Swapping side chains on a nanobody against a nucleotidyltransferase

The target is a nucleotidyltransferase, or possibly one domain of it: MKEDSVYLNHILDSIKNVFSDTKNFTLEKFLGNRQVKDAVTRNVEIIGEAVKRLSKETQQDYSDVPWQKIARTRDMLIHHYFDVDDQQLWKIVEDDLPKLKVSIEKILNKNI

The starting binder is a nanobody, numbered sequentially along its chain: EVQLVESGGGLVQAGGSLRLSCVASGIVGRLPYMAWYRQPPGNERDWVATIVGDDTDYADSVKGRFTVSRDNAKNTLYLQMNSLEPEDTATYYCWDDRREIWGQGTLVTVSS

In silico complex, binder last:
Amino acid sequence: MKEDSVYLNHILDSIKNVFSDTKNFTLEKFLGNRQVKDAVTRNVEIIGEAVKRLSKETQQDYSDVPWQKIARTRDMLIHHYFDVDDQQLWKIVEDDLPKLKVSIEKILNKNI
Amino acid sequence: EVQLVESGGGLVQAGGSLRLSCVASGIVGRLPYMAWYRQPPGNERDWVATIVGDDTDYADSVKGRFTVSRDNAKNTLYLQMNSLEPEDTATYYCWDDRREIWGQGTLVTVSS
Repeated sequence: MKEDSVYLNHILDSIKNVFSDTKNFTLEKFLGNRQVKDAVTRNVEIIGEAVKRLSKETQQDYSDVPWQKIARTRDMLIHHYFDVDDQQLWKIVEDDLPKLKVSIEKILNKNI
Repeated sequence: EVQLVESGGGLVQAGGSLRLSCVASGIVGRLPYMAWYRQPPGNERDWVATIVGDDTDYADSVKGRFTVSRDNAKNTLYLQMNSLEPEDTATYYCWDDRREIWGQGTLVTVSS
């Protein structure tokens, strides 16, 4: 069994990579940059995998985080059950990842 | 390039109110995750409040007295500070998490 903090830090690092890769991007710039789209997709997959490896206790203790939705997004990217189009991926970058980052930071710094 | 400029600081009597503004210029894209920090004289920079999407969170010491908000059309972050106490005396800094930039700060002095 691995420590949840390892997976939480993987999530945080992957979010930071996405933000670095998309710094000052608009949707239009994102749509036109295949390499950045591929990098973001890979980092979102890493995030979802790390979420799936988090203990049930951590997921229950911080149940306001949409752990199932995050894992489901990874599954869609891997198994192609639904196409996650580039606009949906951009919404993840702009809306979901900042919220997740705040949540991960709170879990790692539980003495806030 | 991108700059954050705080304003609205000044001298106020205990029990008073101030409203701080942080204007972001040169922005391409959105500002989904922003925060206020403060640095009391001779101390380290402390977290005050965060806004991510429509969600807000506050340090225990300011809950119920401070309100963070923003105007996305103006790329402006606000901090409404009510019931100010001398312990609120600090330089207040705006933070854009996505781009990892700080503003220059605005000084708030609360006299007894």

All structures and changes in binding described here are computed predictions, and none has been checked by experiment.

Q: What does Val52Tyr do in the binder's CDR2 loop?

A: It is predicted to be strongly deleterious. Val52 nestles against Pro98, Lys99 and Val102 on a target helix, whereas the tyrosine variant has no reliable bound structure. A spot that suits a compact, branched side chain may have no room for an aromatic ring. The starting design remains the running best.

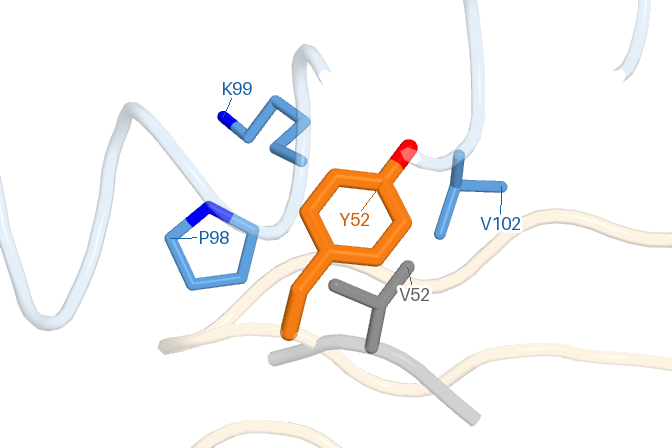
Val52Tyr beside target Pro98, Lys99 and Val102, with the old side chain in gray, the new one in orange and target residues in blue. These views use one predicted model apiece and draw its polar contacts as dashes; the description keeps to bonds found in a majority of the models.

Q: What happens when Arg30Lys in CDR1 is paired with Arg98Tyr in CDR3?

A: The pair is predicted to be beneficial and becomes the running best. Arg30 forms salt bridges with target Glu94 and Asp95, and lysine keeps only the link to Glu94. Arg98 lies against target Phe19 and hydrogen-bonds to Thr22. Tyrosine preserves those interactions, leans on Lys23 too, and adds hydrogen bonds to the backbone of Thr22 and Lys23. A ring with a polar tip looks well suited to this junction of helix and loop, but neither swap can take the credit alone.

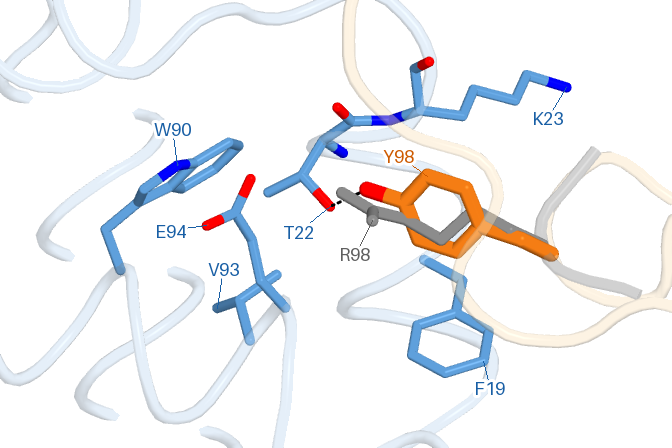
Arg98Tyr with target Phe19, Thr22, Lys23 and nearby residues.

Q: How does the binder respond to Val28Glu in CDR1?

A: The swap is predicted to be neutral and is not kept. Val28 rests on the target's loop residues Asn24 and Phe25. Glutamate trades that packing for a salt bridge with target Lys29, while binder Arg99 loses contact with target Lys23. The gain and the losses seem to cancel.

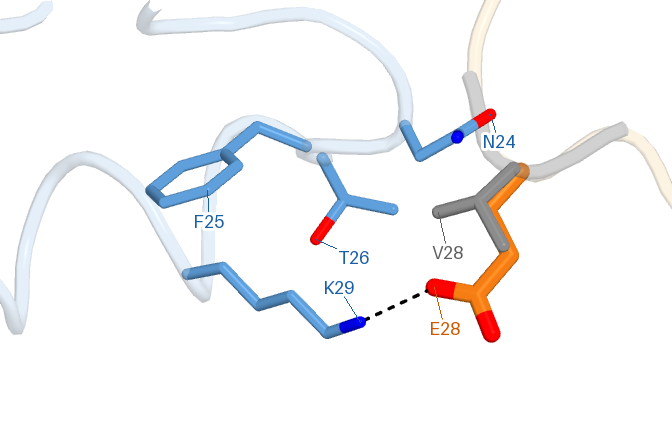
Val28Glu near target Asn24, Phe25, Thr26 and Lys29.

Q: What about Tyr33Lys in CDR1 together with Tyr98Glu in CDR3?

A: This combination is predicted to be severely deleterious and is discarded. Binder Tyr33 normally lies against target Lys101 and Val102 and hydrogen-bonds to Glu105, while Tyr98 engages Phe19, Thr22 and Lys23. With both rings replaced by flexible, charged side chains, no convincing complex emerges. This variant cannot show how the blame divides.

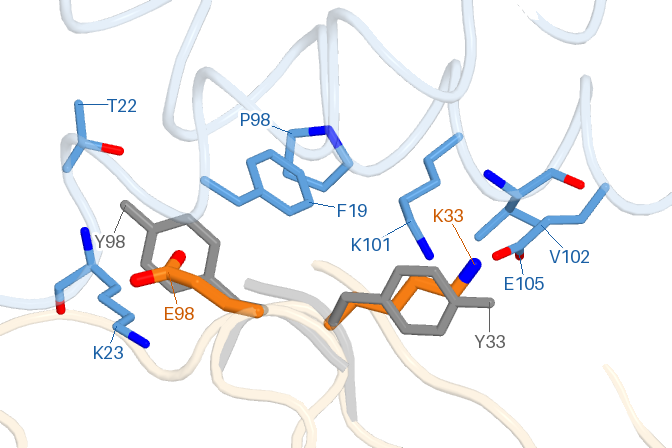
Tyr33Lys and Tyr98Glu laid onto the earlier design's pose, with target Phe19, Thr22, Lys23, Lys101, Val102 and Glu105.

Q: What follows from Tyr33Phe, which removes just a hydroxyl?

A: It is predicted to be deleterious, so tyrosine stays. Phenylalanine still meets target Lys101 and Val102 and also touches Pro98, but it cannot hydrogen-bond to Glu105. Binder Arg99 also slips away from target Lys23. Since the ring's packing survives, the missing hydrogen bond is the likeliest cause.

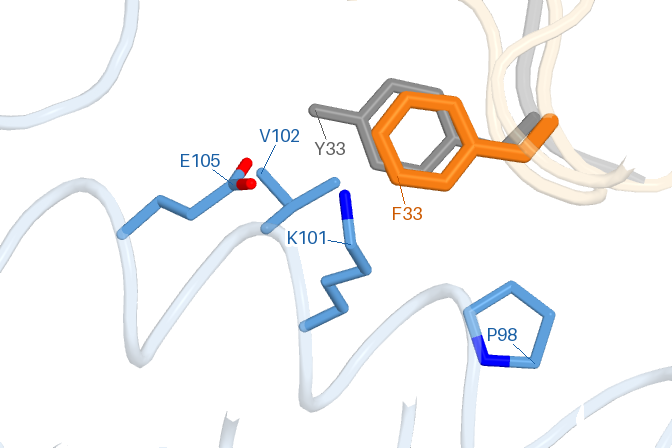
Tyr33Phe among target Pro98, Lys101, Val102 and Glu105.

Q: How do two tryptophans, Val52Trp and Tyr98Trp, fare?

A: Together they are predicted to be strongly deleterious, and neither is kept. No trustworthy pose remains to compare with Val52's fit on the target helix or Tyr98's bonds to Thr22 and Lys23. Crowding at binder position 52 would agree with the earlier tyrosine result, but the swap at 98, which removes a hydroxyl and adds bulk, could also contribute.

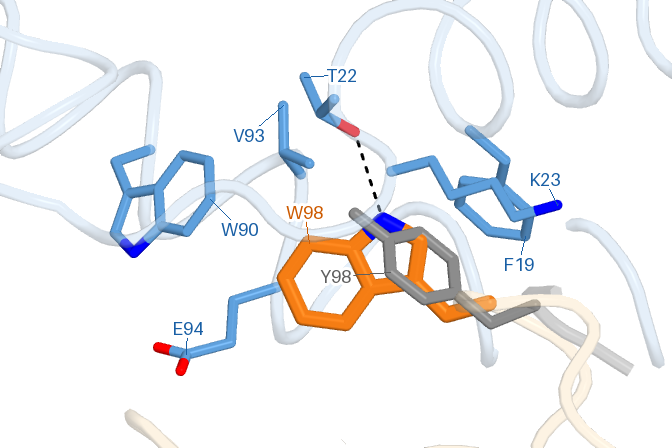
Tyr98Trp with target Phe19, Thr22, Lys23, Trp90, Val93 and Glu94.

Q: What does the smaller side chain of Tyr33Val do?

A: The variant is predicted to be deleterious and is set aside. Valine touches target Pro98 and Val102 but gives up Lys101 and the hydrogen bond to Glu105. Elsewhere, binder Val52 loses target Pro98, and binder Tyr98 and Arg99 stop resting against target Lys23. A new salt bridge from binder Lys30 to target Asp95 apparently cannot make up for the looser fit.

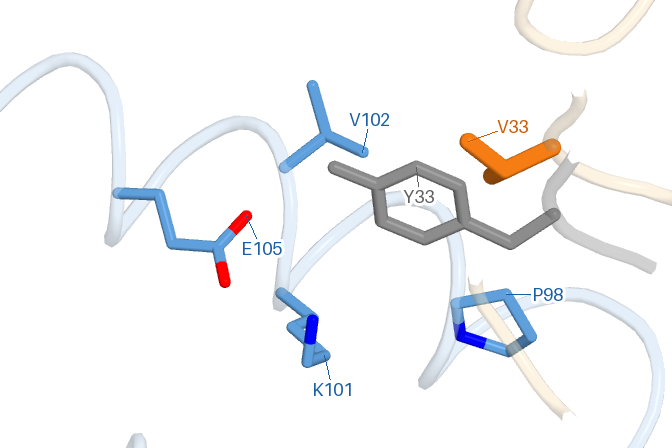
Tyr33Val beside target Pro98, Lys101, Val102 and Glu105.

Q: What is the effect of Asp97Glu in CDR3?

A: A large deleterious effect is predicted, and the running best is unchanged. Asp97 forms a salt bridge with target Lys101 while sitting close to the like charge of Glu105. Glutamate has the same charge and just one more methylene, yet the binder no longer settles into a dependable pose. This suggests that length is tightly constrained here.

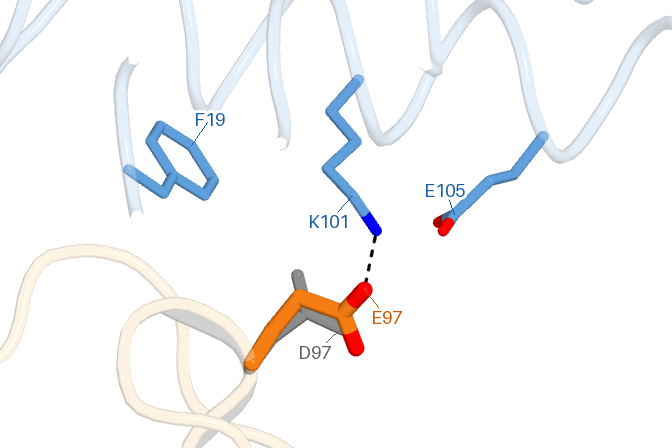
Asp97Glu near target Phe19, Lys101 and Glu105.

Q: What happens when Tyr98Ala trims the CDR3 ring to a methyl group?

A: This is predicted to be highly deleterious and is dropped. Alanine still touches target Phe19, but the packing against Lys23 and the hydrogen bonds to Thr22 and Lys23 all disappear. Binder Arg99 picks up a hydrogen bond to target Asn24, which seems a poor substitute.

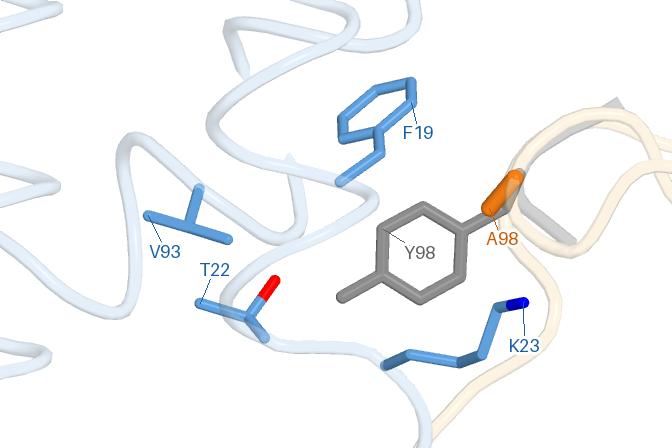
Tyr98Ala with target Phe19, Thr22, Lys23 and Val93.

Q: And Tyr98Phe, which keeps the ring without its hydroxyl?

A: It too is predicted to be strongly deleterious, so Tyr98 stays. Phenylalanine could in principle cover target Phe19 and Lys23 as tyrosine does, but the variant yields no credible bound arrangement. The implication is that the hydroxyl, with its ability to hydrogen-bond around Thr22 and Lys23, is central to holding the binder in place.

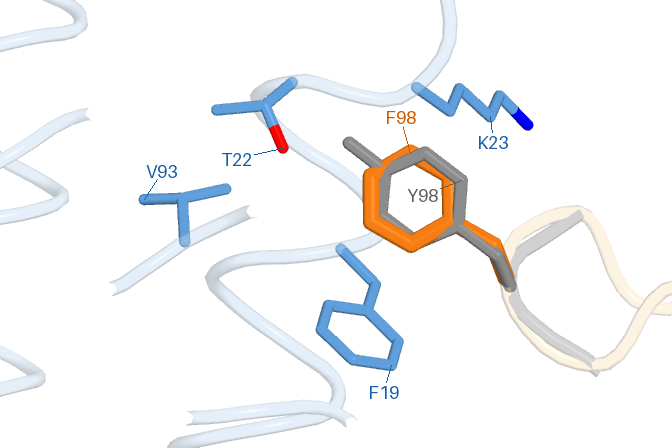
Tyr98Phe with target Phe19, Thr22, Lys23 and Val93.

Q: What does Pro32Ile do in CDR1?

A: The swap is predicted to be beneficial and joins Lys30 and Tyr98 in the running best. Binder Pro32 touches only target Pro98, whereas isoleucine spans both Pro98 and Glu94, a helical turn apart. Binder Arg99 loses its contact with target Lys23, but the wider coverage of the helix appears to outweigh that. Removing proline may also give the loop more freedom to settle.

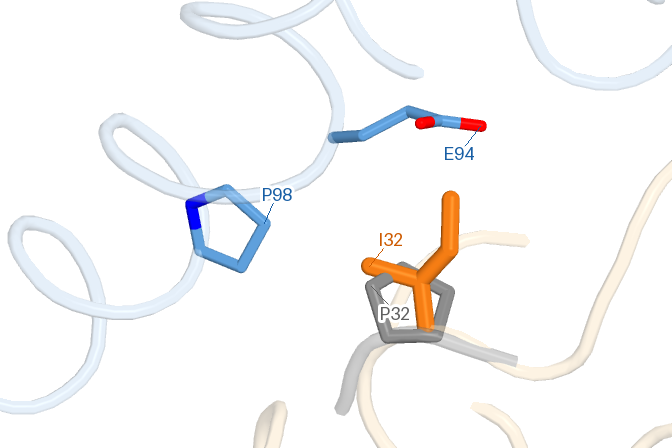
Pro32Ile beside target Glu94 and Pro98.

Q: How does lengthening a CDR2 acid with Asp57Glu turn out?

A: It is predicted to be neutral, and Asp57 is retained. Either acid forms a salt bridge with target Lys106. The long, flexible lysine can probably adjust to both, so the extra methylene matters much less than at binder position 97.

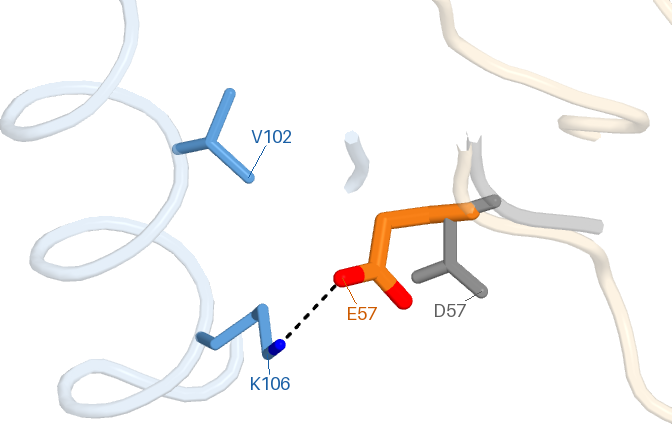
Asp57Glu near target Val102 and Lys106.

Q: What about Asp55Gly, in the same loop?

A: This swap is predicted to be deleterious and is left behind. Asp55 only grazes target Lys99, and glycine makes no lasting contact with the target. So small a change in contacts does not explain the result. A more flexible loop or a lost longer-range attraction to the lysine might be responsible.

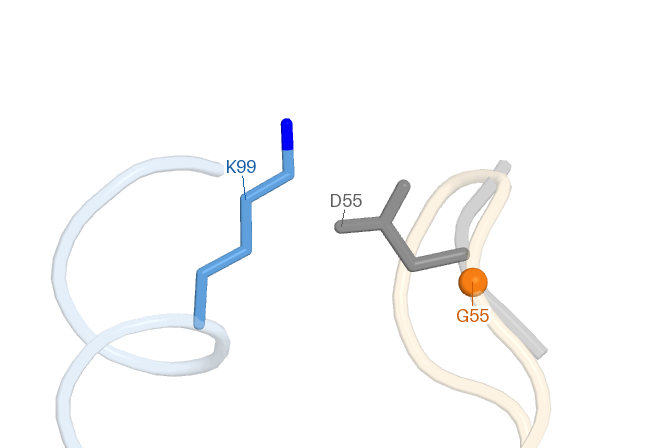
Asp55Gly near target Lys99.

Q: What comes of Asp97Gln, which puts an amide in CDR3?

A: The outcome is predicted to be severely deleterious, and the swap is not adopted. Glutamine removes the charge that pairs with target Lys101 and sits uneasily near Glu105, and the complex can no longer be modelled with confidence. It is as long as glutamate, which fared similarly, so excess length is a plausible shared cause.

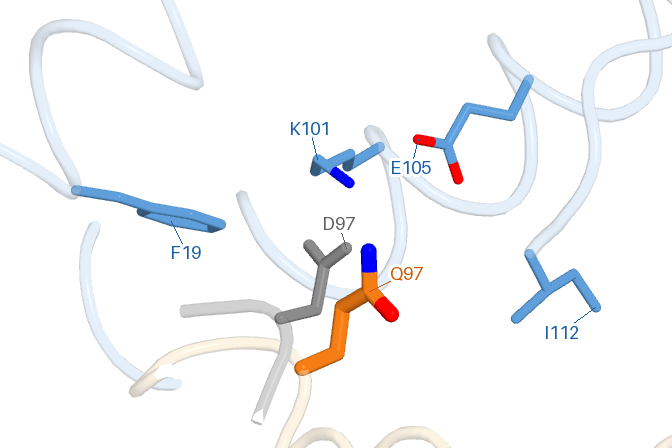
Asp97Gln with target Phe19, Lys101, Glu105 and Ile112.

Q: And the shorter amide, Asp97Asn?

A: This one is predicted to be beneficial and is carried into the running best. Asparagine replaces the salt bridge to target Lys101 with a hydrogen bond, and no longer presents a negative charge to Glu105. The binder's framework residue Tyr37 also gains a hydrogen bond to the backbone of target Asn111. Read alongside glutamate and glutamine, this suggests that the site needs aspartate's length and does better without its charge.

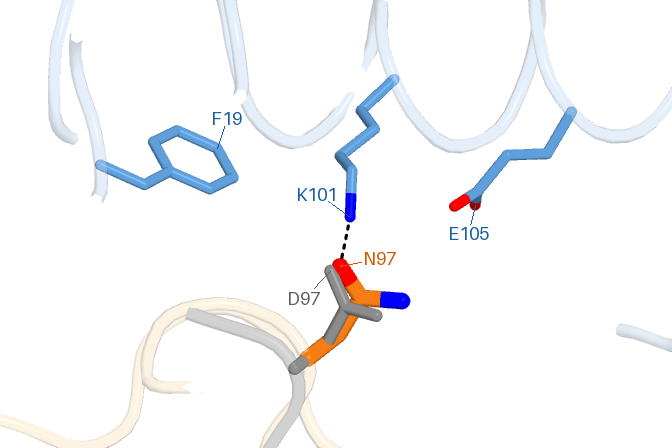
Asp97Asn near target Phe19, Lys101 and Glu105.

Q: What does asparagine do in CDR1, as Tyr33Asn?

A: It is predicted to be strongly deleterious and is rejected. In the running best, Tyr33 lies across target Pro98, Lys101 and Val102 and bonds to Glu105, but asparagine retains only Pro98. The losses spread, as binder Val28, Tyr37 and Trp47 part from target Phe25, Asn111 and Ile112, respectively. Binder Glu100 gains a salt bridge with target Lys101, yet a short polar side chain seems unable to stand in for the ring.

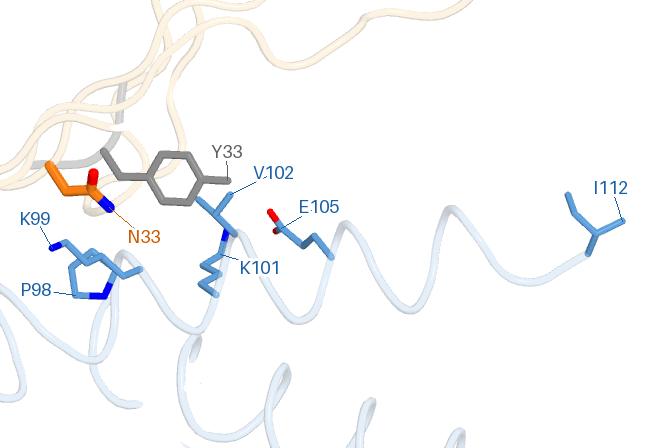
Tyr33Asn among target Pro98, Lys99, Lys101, Val102 and Glu105.

Q: How does Tyr33Trp combined with Asn97Val fare?

A: The pair is predicted to be highly deleterious, leaving the running best as it is. The model finds no reliable pose. Tryptophan is bulkier than tyrosine and lacks the hydroxyl that reaches target Glu105, while valine's side chain cannot make asparagine's hydrogen bond to Lys101. Either swap, or both, could be responsible.

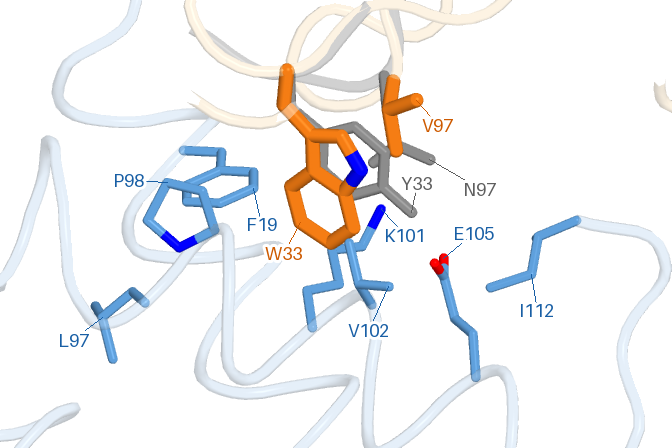
Tyr33Trp and Asn97Val laid onto the earlier design's pose, with target Phe19, Pro98, Lys101, Val102 and Glu105.

Q: What does Tyr33Lys do on its own?

A: It is predicted to be strongly deleterious and is not kept. Lysine might in principle pair with target Glu105, but no convincing complex forms. It lacks the flat ring that covers target Pro98, Lys101 and Val102, and its charge may be repelled by Lys101. This swap could therefore have been enough to undo the earlier pairing with Tyr98Glu.

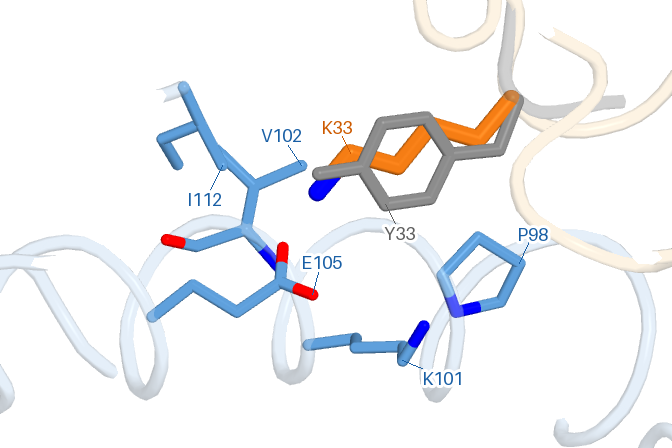
Tyr33Lys laid onto the earlier design's pose, with target Pro98, Lys101, Val102, Glu105 and Ile112.

The best design overall carries Arg30Lys, Pro32Ile, Asp97Asn and Arg98Tyr. It is predicted to be a large improvement on the start, with a confidently modelled interface: EVQLVESGGGLVQAGGSLRLSCVASGIVGKLIYMAWYRQPPGNERDWVATIVGDDTDYADSVKGRFTVSRDNAKNTLYLQMNSLEPEDTATYYCWDNYREIWGQGTLVTVSS

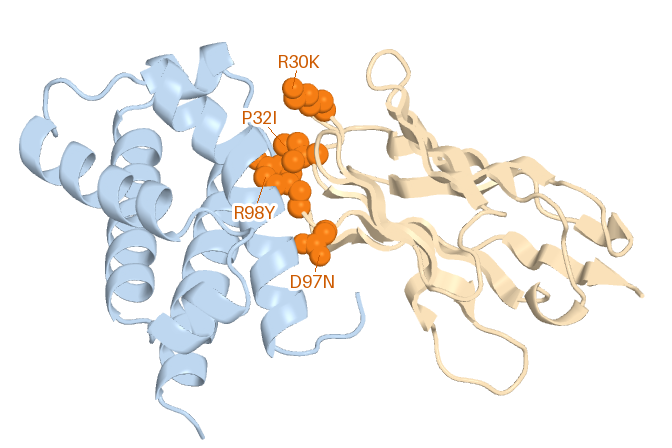
The whole final complex, with the target in pale blue, the binder in pale orange and the side chains that differ from the start as orange spheres.

So what does this target want from a binder? Above all, the predictions favor tyrosines at binder positions 33 and 98, each supplying both packing and hydrogen bonding. Tyr33 covers target Pro98, Lys101 and Val102 and bonds to Glu105. Tyr98 lies against target Phe19 and Lys23 and bonds to Thr22 and the local backbone. Even phenylalanine falls short at both sites.

Along the target helix, the predictions favor branched hydrophobic side chains, with isoleucine at binder position 32 against Glu94 and Pro98, and valine at 52 against Pro98, Lys99 and Val102. Position 97 does best with a short, uncharged amide facing target Lys101. Binder Lys30 and either acid at 57 supply salt bridges to target Glu94 and Lys106, while position 28 accepts valine or glutamate. The framework contributes too, with Tyr37, Arg45 and Trp47 meeting the target's tail at Asn111 and Ile112.

The changes to avoid, on these predictions, are replacing either key tyrosine, putting an aromatic ring at 52, lengthening the side chain at 97 and reducing Asp55 to glycine. A new salt bridge is not enough reason to keep a swap, since here it never outweighs the packing and hydrogen bonds lost alongside it.